Side-chain swaps in a nanobody against SpoVG

The site on SpoVG, a putative bacterial septation protein, posed a problem of mixed chemistry. Its strands carried the nonpolar I37, F44 and F57 among charged residues such as K35, R51 and D59, with loops and a helix nearby. A binder had to cover oily surface while accommodating polar groups that give up water at a cost.

Target sequence: MKITEVKVYPSREGGRLKAYATIVFENSFIVRDLKVIEGHKGLFVSMPSRRRKDGSFRDIVHPLNSETRKMIEDMIIQEYERAQSSGDFASLKEDNQ

Starting nanobody: QVQLVESGGGLVQAGGSLRLSCGASGTDDFIFAMGWYRQASGKQRELVASIQFDGEKFYADSVKGRFTISRDNAKNTVYLQMNSLKPEDTAVYYCKATLYRDYEHYDYWGQGTQVTVSS

Computed backbone of the complex, before any changes:
């Protein structure tokens, strides 16, 4: 299962939330609302999640194994670092549905 | 060793205001969200307000327009500004922090602080 597209959008929130990300698998399946976050041990990627009625949270899309997790995180973080150093982040206008 | 330290509770007259605060310490894990719950005598604990790391907020219908949740990112501290207080707001208020590690959410609770609104 290959990631065929990664787009990273800068966050305007400041603080630990650095960017939003979108990934496409096999030119066929899109995941939106991934987030690049500054953690204690460096950058990591938060998966899309939902707040439940009782206030607890659950990821609704997530890797099932560590190999897939690493692949997703590495690709998104590499794109974030590339975009940050070049100033060439993706634009929400270009990603109109 | 996650510790949540709550403060700001007390006795206030109806129509008054209180500001609760809760600081989280004792962890290097990412704090995904912080929030406030309350439990009135004889009732189940209910979610009052929450704020996620990305700034997304939730309020129970019963407190919308009167309560405001906010946070200080640098201090891992969440606040609840409670305005236009009613006797029905009387409860023990609990802070909750949700930590995120290895794609799992872990909830931690404070000891609670009493808020009493007199007529």
């Amino acid at each position: 299962m290959k990631i065929t597209e990664v787009k990273v959008y800068p966050s305007r929130e400041g603080g630990r939330l650095k960017a939003y990300a979108t990934i496409v698998f096999e030119n066929s399946f899109i995941v939106r609302d991934l987030k690049v976050i500054e953690g204690h041990k460096g950058l990591f990627v938060s998966m899309p999640s939902r707040r439940r009625k009782d206030g607890s949270f659950r990821d609704i899309v997530h890797p099932l194994n560590s190999e897939t997790r690493k692949m997703i995180e590495d690709m998104i973080i590499q794109e974030y670092e590339r975009a940050q150093s070049s100033g060439d982040f993706a634009s929400l206008k270009e990603d109109n549905q | 060793q996650v510790q949540l330290v709550e403060s700001g509770g007390g006795l206030v007259q109806a129509g008054g205001s209180l500001r609760l605060s809760c600081g989280a310490s004792g962890t290097d894990d990412f704090i995904f969200a912080m929030g406030w719950y309350r439990q009135a005598s004889g009732k189940q604990r209910e979610l009052v307000a929450s704020i996620q790391f990305d700034g997304e907020k939730f309020y129970a219908d019963s407190v919308k327009g009167r309560f405001t949740i906010s946070r200080d990112n640098a201090k891992n501290t969440v606040y609840l500004q409670m305005n236009s207080l009613k006797p029905e707001d009387t409860a023990v208020y609990y802070c909750k922090a949700t930590l995120y590690r290895d794609y799992e959410h872990y909830d931690y609770w404070g000891q609670g602080t009493q808020v009493t609104v007199s007529s």

All structures here were modeled, so every effect on binding should be read as a prediction. Numbering runs sequentially along each chain, without an antibody scheme. Each variant was built on and compared with the template, the best design up to that point. Swaps always refer to the binder.

1. F32->W, in CDR1, was predicted to be advantageous. The phenylalanine had rested against target F57, and tryptophan kept that contact while reaching target S46. Its broader ring probably covered more of the strand surface, outweighing the loss of a hydrogen bond from binder H105 to the target F57 backbone. This variant became the template.

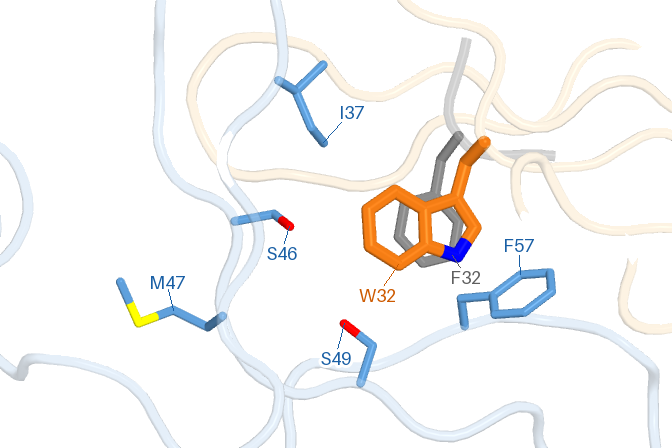
F32->W near target S46, S49 and F57, with the old side chain gray, the new one orange and target residues blue. The close-ups each come from a single predicted structure, whose polar contacts are dashed; the text follows the consensus of the predictions, so the two can differ.

2. D28->S, F53->Y and Y100->H together gave a far poorer predicted binder. S28 formed hydrogen bonds with target R16 and H40, and Y53 kept the contacts with target L17 and K35. H100 stayed against target F44 and hydrogen-bonded to S46, but binder F30 lost F44 and W32 lost S46. The new polar contacts may have been poor compensation for lost packing, though no swap could be singled out.

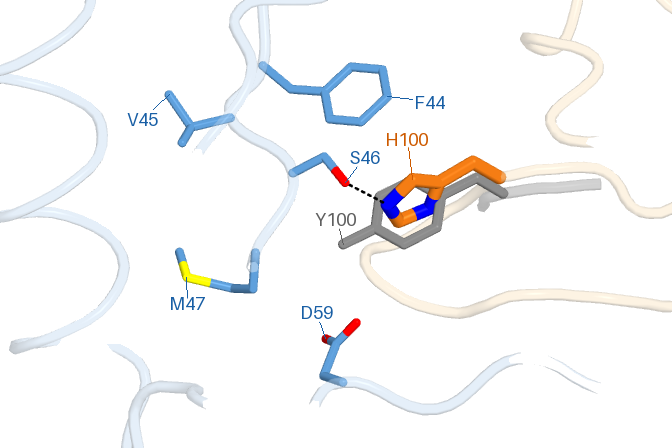
Y100->H near target F44, S46 and D59.

3. With D28->A, F58->Y and D107->N, the nanobody was less likely to bind, by the model. Alanine only grazed target H40, where aspartate had made firm contact. Y58 lay against target R51 as phenylalanine had, and position 107 remained at the fringe of target S56. The weakened H40 contact was the visible change, but its share of the loss was unknown.

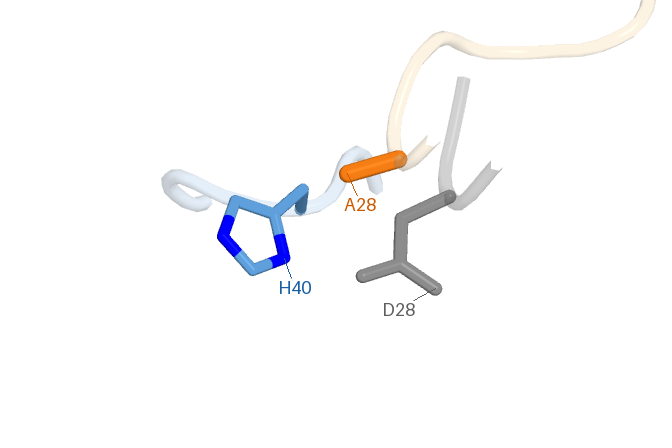
D28->A beside target H40.

4. The combination of S50->V, F53->W and H105->N was predicted to be severely damaging. In the template, S50 had brushed target R51, F53 had met L17 and K35, and H105 had lain against F57. The variant could not be placed reliably on the target, so there were no trustworthy new contacts to explain the result.

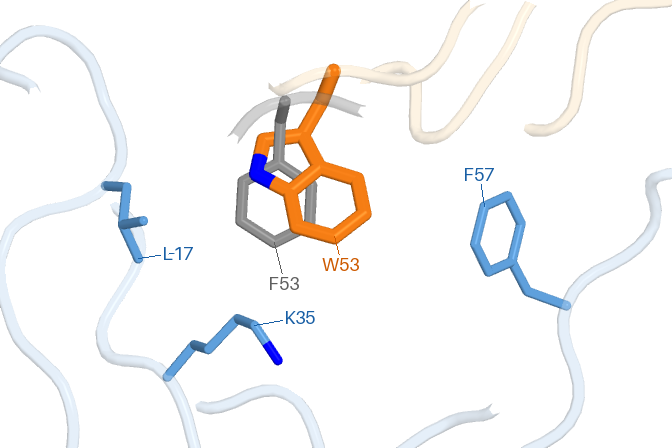
F53->W near target L17, K35 and F57.

5. Y100->P alone, in CDR3, made a much poorer predicted binder. Tyrosine had spanned target F44 and S46, whereas proline retained only F44. Binder F30 also lost F44, and new contacts elsewhere with target H40, K35 and R69 did not make up the deficit. Proline removes the broad ring and restricts the backbone, either of which could have unsettled the loop.

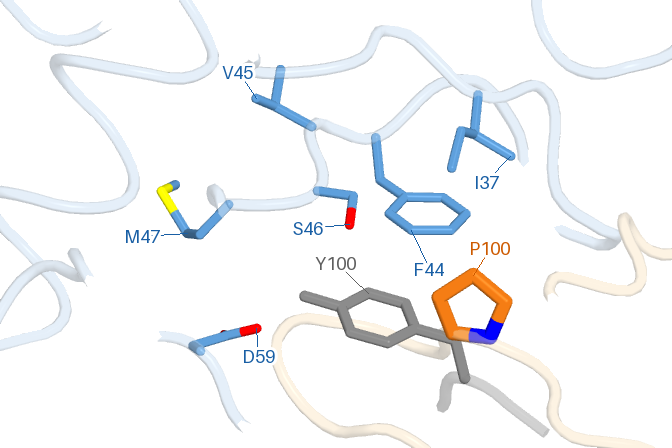
Y100->P near target I37, F44 and S46.

6. F30->L, E56->D and F58->Y made the nanobody more likely to bind, by the model. Leucine kept target R16 and I37 but gave up F44, and Y58 held on to target R51. Position 56 had no consistent partner before or after, while binder D54 gained contact with target K35. The contacts did not reveal which swap helped, and all three entered the template.

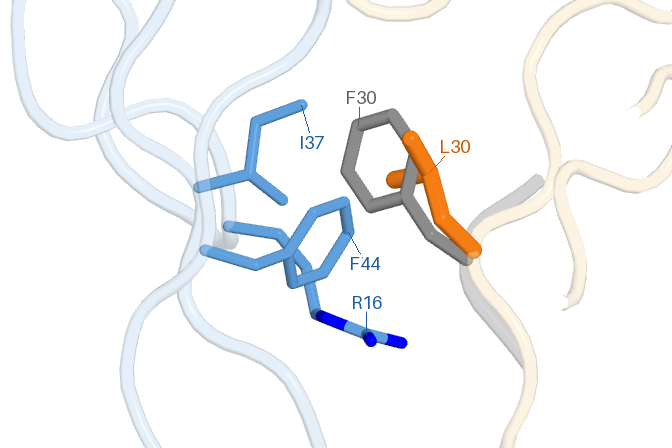
F30->L near target R16, I37 and F44.

7. F53->H, in CDR2, was predicted to be damaging. Phenylalanine had nestled against target L17, K35 and I37. Histidine kept only K35, adding a hydrogen bond to it, and binder D54 formed a salt bridge with the same lysine. Covering the leucine and isoleucine with a nonpolar ring seemed to be worth more than these polar gains.

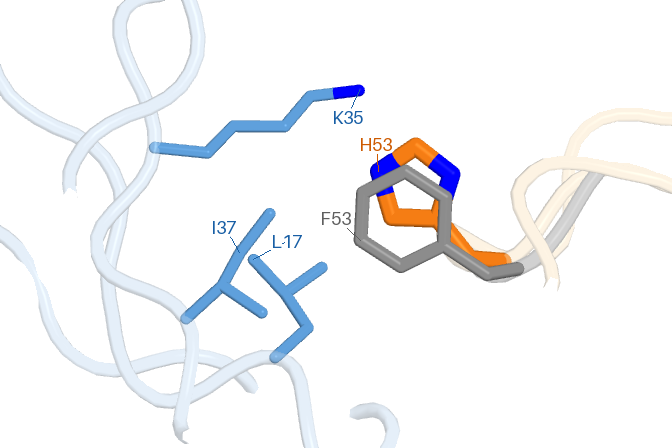
F53->H among target L17, K35 and I37.

8. Binder D54->K produced a poorer predicted binder. The CDR2 aspartate had sat against target K35, while lysine merely skimmed target E13, L17, Y20 and K35. The swap put a positive charge near another positive charge without establishing a salt bridge to E13, which plausibly explained the decline.

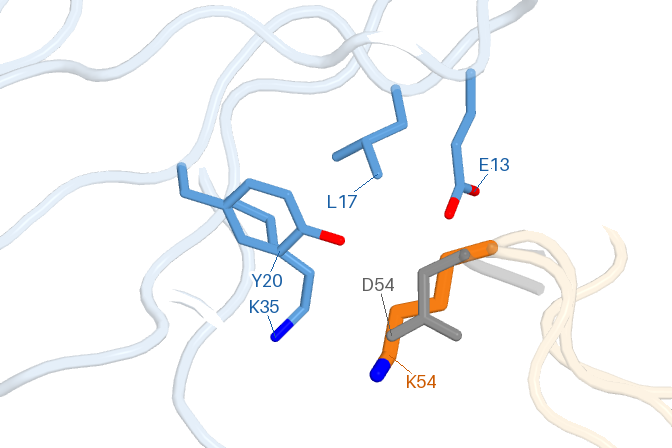
Binder D54->K near target E13, L17, Y20 and K35.

9. A variant carrying W32->T, Q52->W and Y103->Q was far less likely to bind, by the model. W32 had covered target S46, S49 and F57, Q52 had also met F57, and Y103 had engaged R69 and E73 on the target helix. No dependable pose emerged. Disturbing F57 from two positions was a possible cause, inseparable from the change facing the helix.

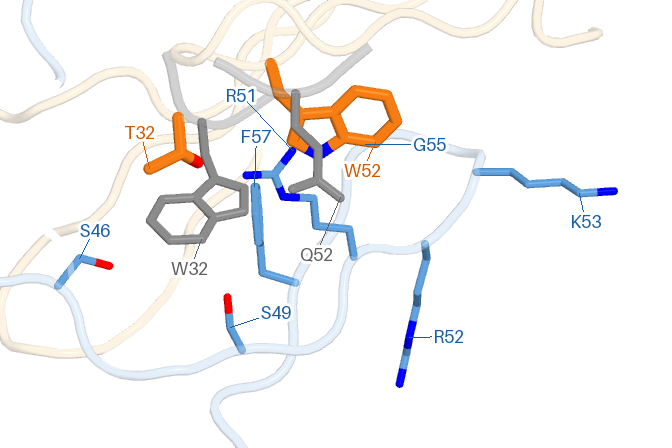
Q52->W and W32->T near target S46, S49, R51 and F57.

10. Y58->E, in CDR2, was predicted to be strongly damaging. Glutamate replaced the ring contact with target R51 by a salt bridge, and binder S50 gained a hydrogen bond to that arginine. However, framework Y37 of the binder lost its hydrogen bond to the target D54 backbone. Arginine can lie flat against an aromatic ring, and an exposed ion pair competing with water was apparently a poor substitute.

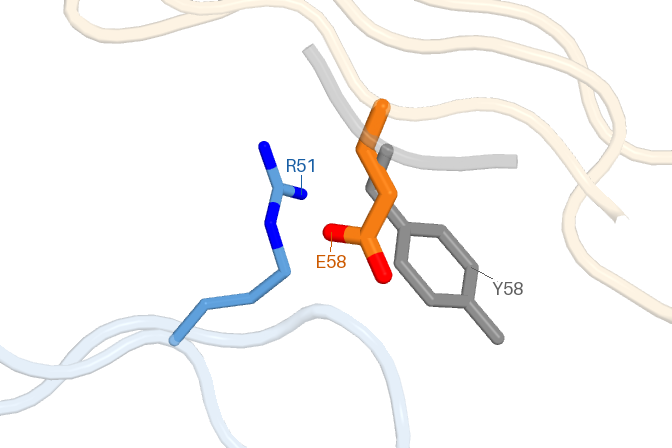
Y58->E beside target R51.

11. F53->Y, D54->N and Y100->E yielded a much poorer predicted binder. Y53 kept target L17 but traded K35 and I37 for E13 and a hydrogen bond to the G14 backbone. N54 likewise left K35 for E13. E100 hydrogen-bonded to target S46 and touched I37 but lost F44, while binder W32 lost S46. Despite added polar bonds elsewhere, this rearranged packing was presumably costly, with the blame unresolved among the swaps.

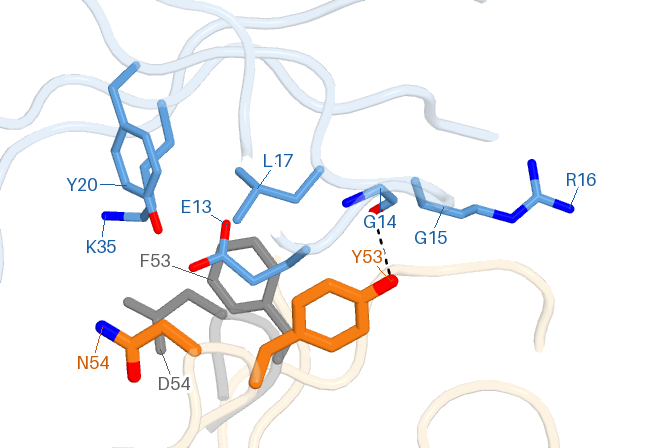
Binder F53->Y and D54->N near target E13, G14, L17 and K35.

12. Y58->G left the nanobody much less likely to bind, by the model. With the side chain gone, contact with target R51 dwindled to almost nothing. Glycine may also have loosened the backbone, but its result and that of glutamate both suggested that the ring against R51 mattered.

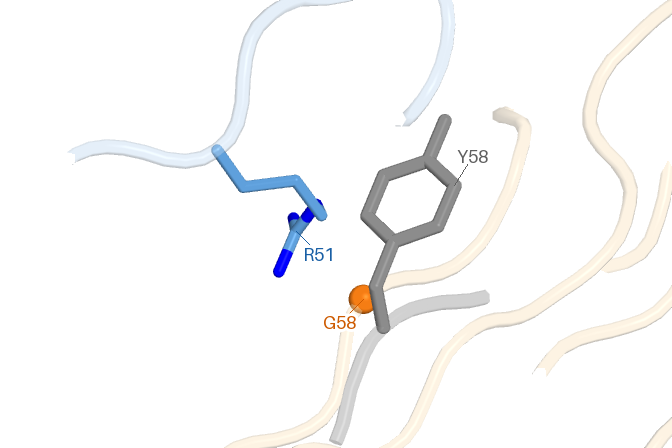
Y58->G beside target R51.

13. D28->Y, in CDR1, was predicted to be tolerated, with about the same outcome as the template, which was retained. Aspartate had contacted target H40 and made a backbone hydrogen bond with R16, whereas tyrosine only grazed H40. Binder D54 lost target K35, and Y103 lost its bond to target E73. Binder D29 may have compensated by forming a salt bridge with target R16, touching G39 and hydrogen-bonding to the H40 backbone.

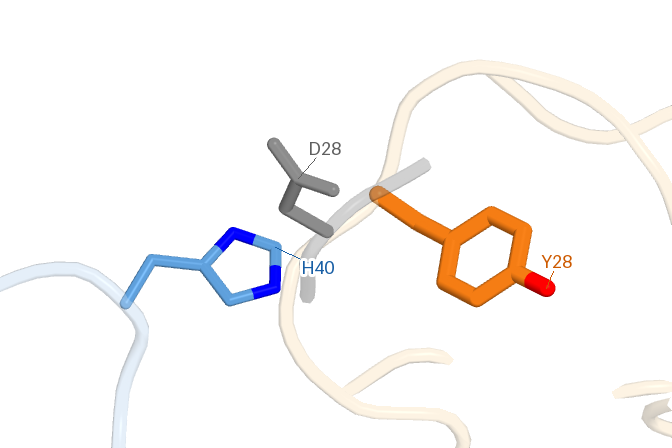
D28->Y beside target H40.

14. D28->L gave a poorer predicted binder. Like tyrosine, leucine lost the R16 bond and scarcely reached H40 on the target, and binder D54 again lost target K35. This time binder D29 gained nothing. The comparison suggested that CDR1 benefited from a hold on target R16 and H40, which either aspartate could provide.

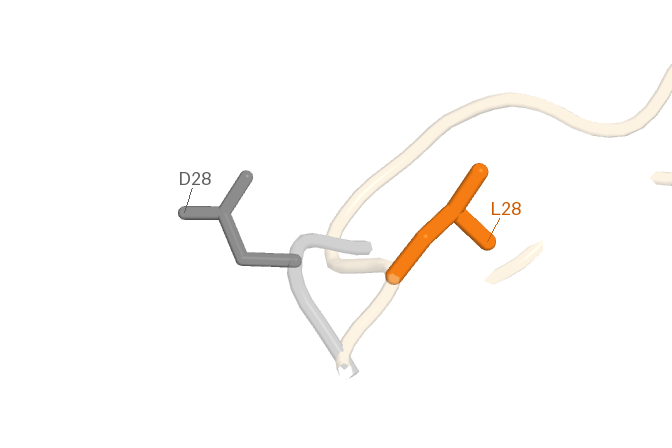
D28->L with the old binder overlaid on the new pose and no target residue close enough to draw.

15. H105->Y, in CDR3, was predicted to be advantageous. Histidine had contacted only target F57, while tyrosine extended along F57, R58 and D59 and hydrogen-bonded to D59. The longer side chain probably helped by adding a polar bond while also widening the packing. The gain came despite binder Y103 losing its bond to target E73, and Y105 joined the template.

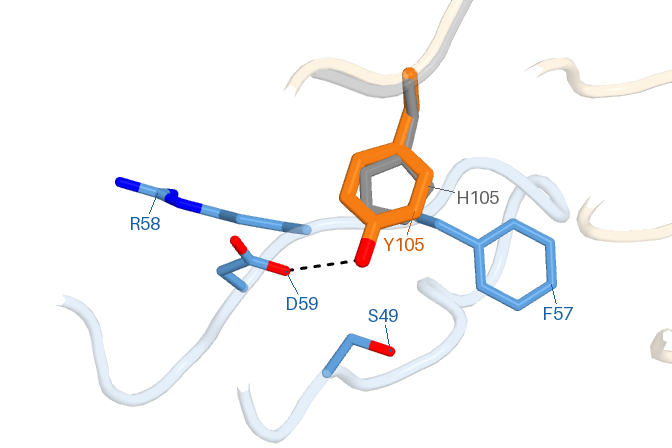
H105->Y near target F57, R58 and D59.

16. D29->G, D54->Q and D107->I were together predicted to be very damaging. Position 29 exchanged a glancing contact with target R16 for one with H40. Binder D54 had only skirted target K35 and its neighbors in this template, and Q54 settled against L17. I107 lost a faint contact with target S56. These modest changes did not explain so large a drop, though removing three negative charges near an arginine- and lysine-rich site may have contributed.

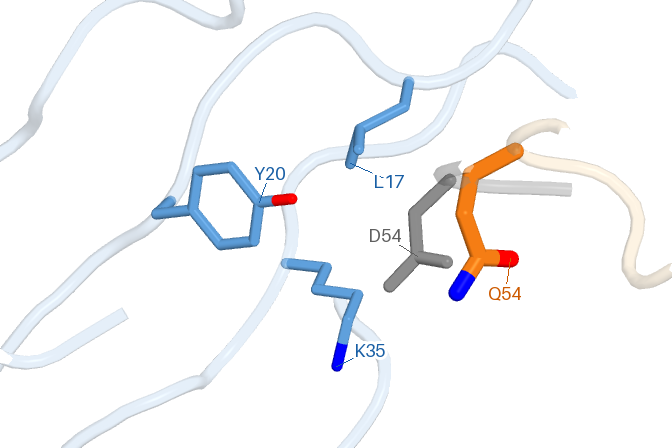
Binder D54->Q near target L17, Y20 and K35.

The best design overall was variant 15, carrying F30->L, F32->W, E56->D, F58->Y and H105->Y. It was a far better predicted binder than the starting nanobody, and its interface was modeled with confidence.

Final nanobody: QVQLVESGGGLVQAGGSLRLSCGASGTDDLIWAMGWYRQASGKQRELVASIQFDGDKYYADSVKGRFTISRDNAKNTVYLQMNSLKPEDTAVYYCKATLYRDYEYYDYWGQGTQVTVSS

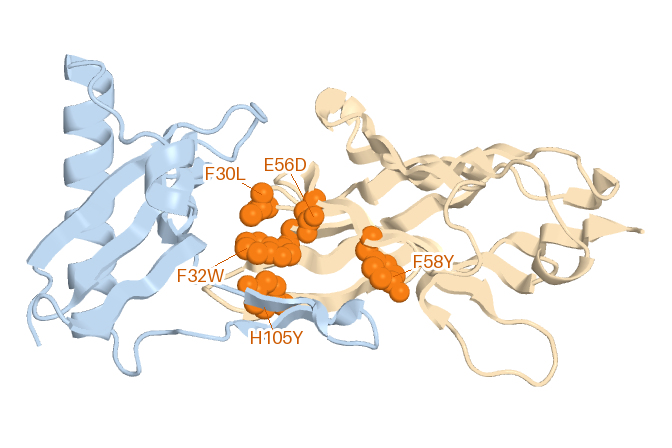
The whole final complex, with the target pale blue, the binder pale orange and side chains that differ from the start as orange spheres.

The predictions favored broad aromatic coverage of the target strands. Target F57 was surrounded by binder W32, A33, Q52, T98 and Y105, with tryptophan preferred at 32 for its apparent reach to S46 and tyrosine at 105, where it also bonded to D59. Elsewhere they favored a nonpolar ring at binder 53 over target L17 and I37, an aromatic at 58 against R51, and tyrosine at 100 across F44 and S46.

Around that core, binder L30 covered target R16 and I37, and Y103 rested against R69. Binder Y37 and K96 hydrogen-bonded to the target backbone at D54 and G55, respectively. Aspartate was favored over lysine at binder 54, and over leucine at 28, where tyrosine was tolerated.

The swaps to avoid, by the model, were histidine at 53, lysine at 54, glutamate or glycine at 58, and proline at 100. New hydrogen bonds and salt bridges did not rescue variants that gave up ring packing on the strands, so the predictions favored adding polar contacts while keeping that packing intact.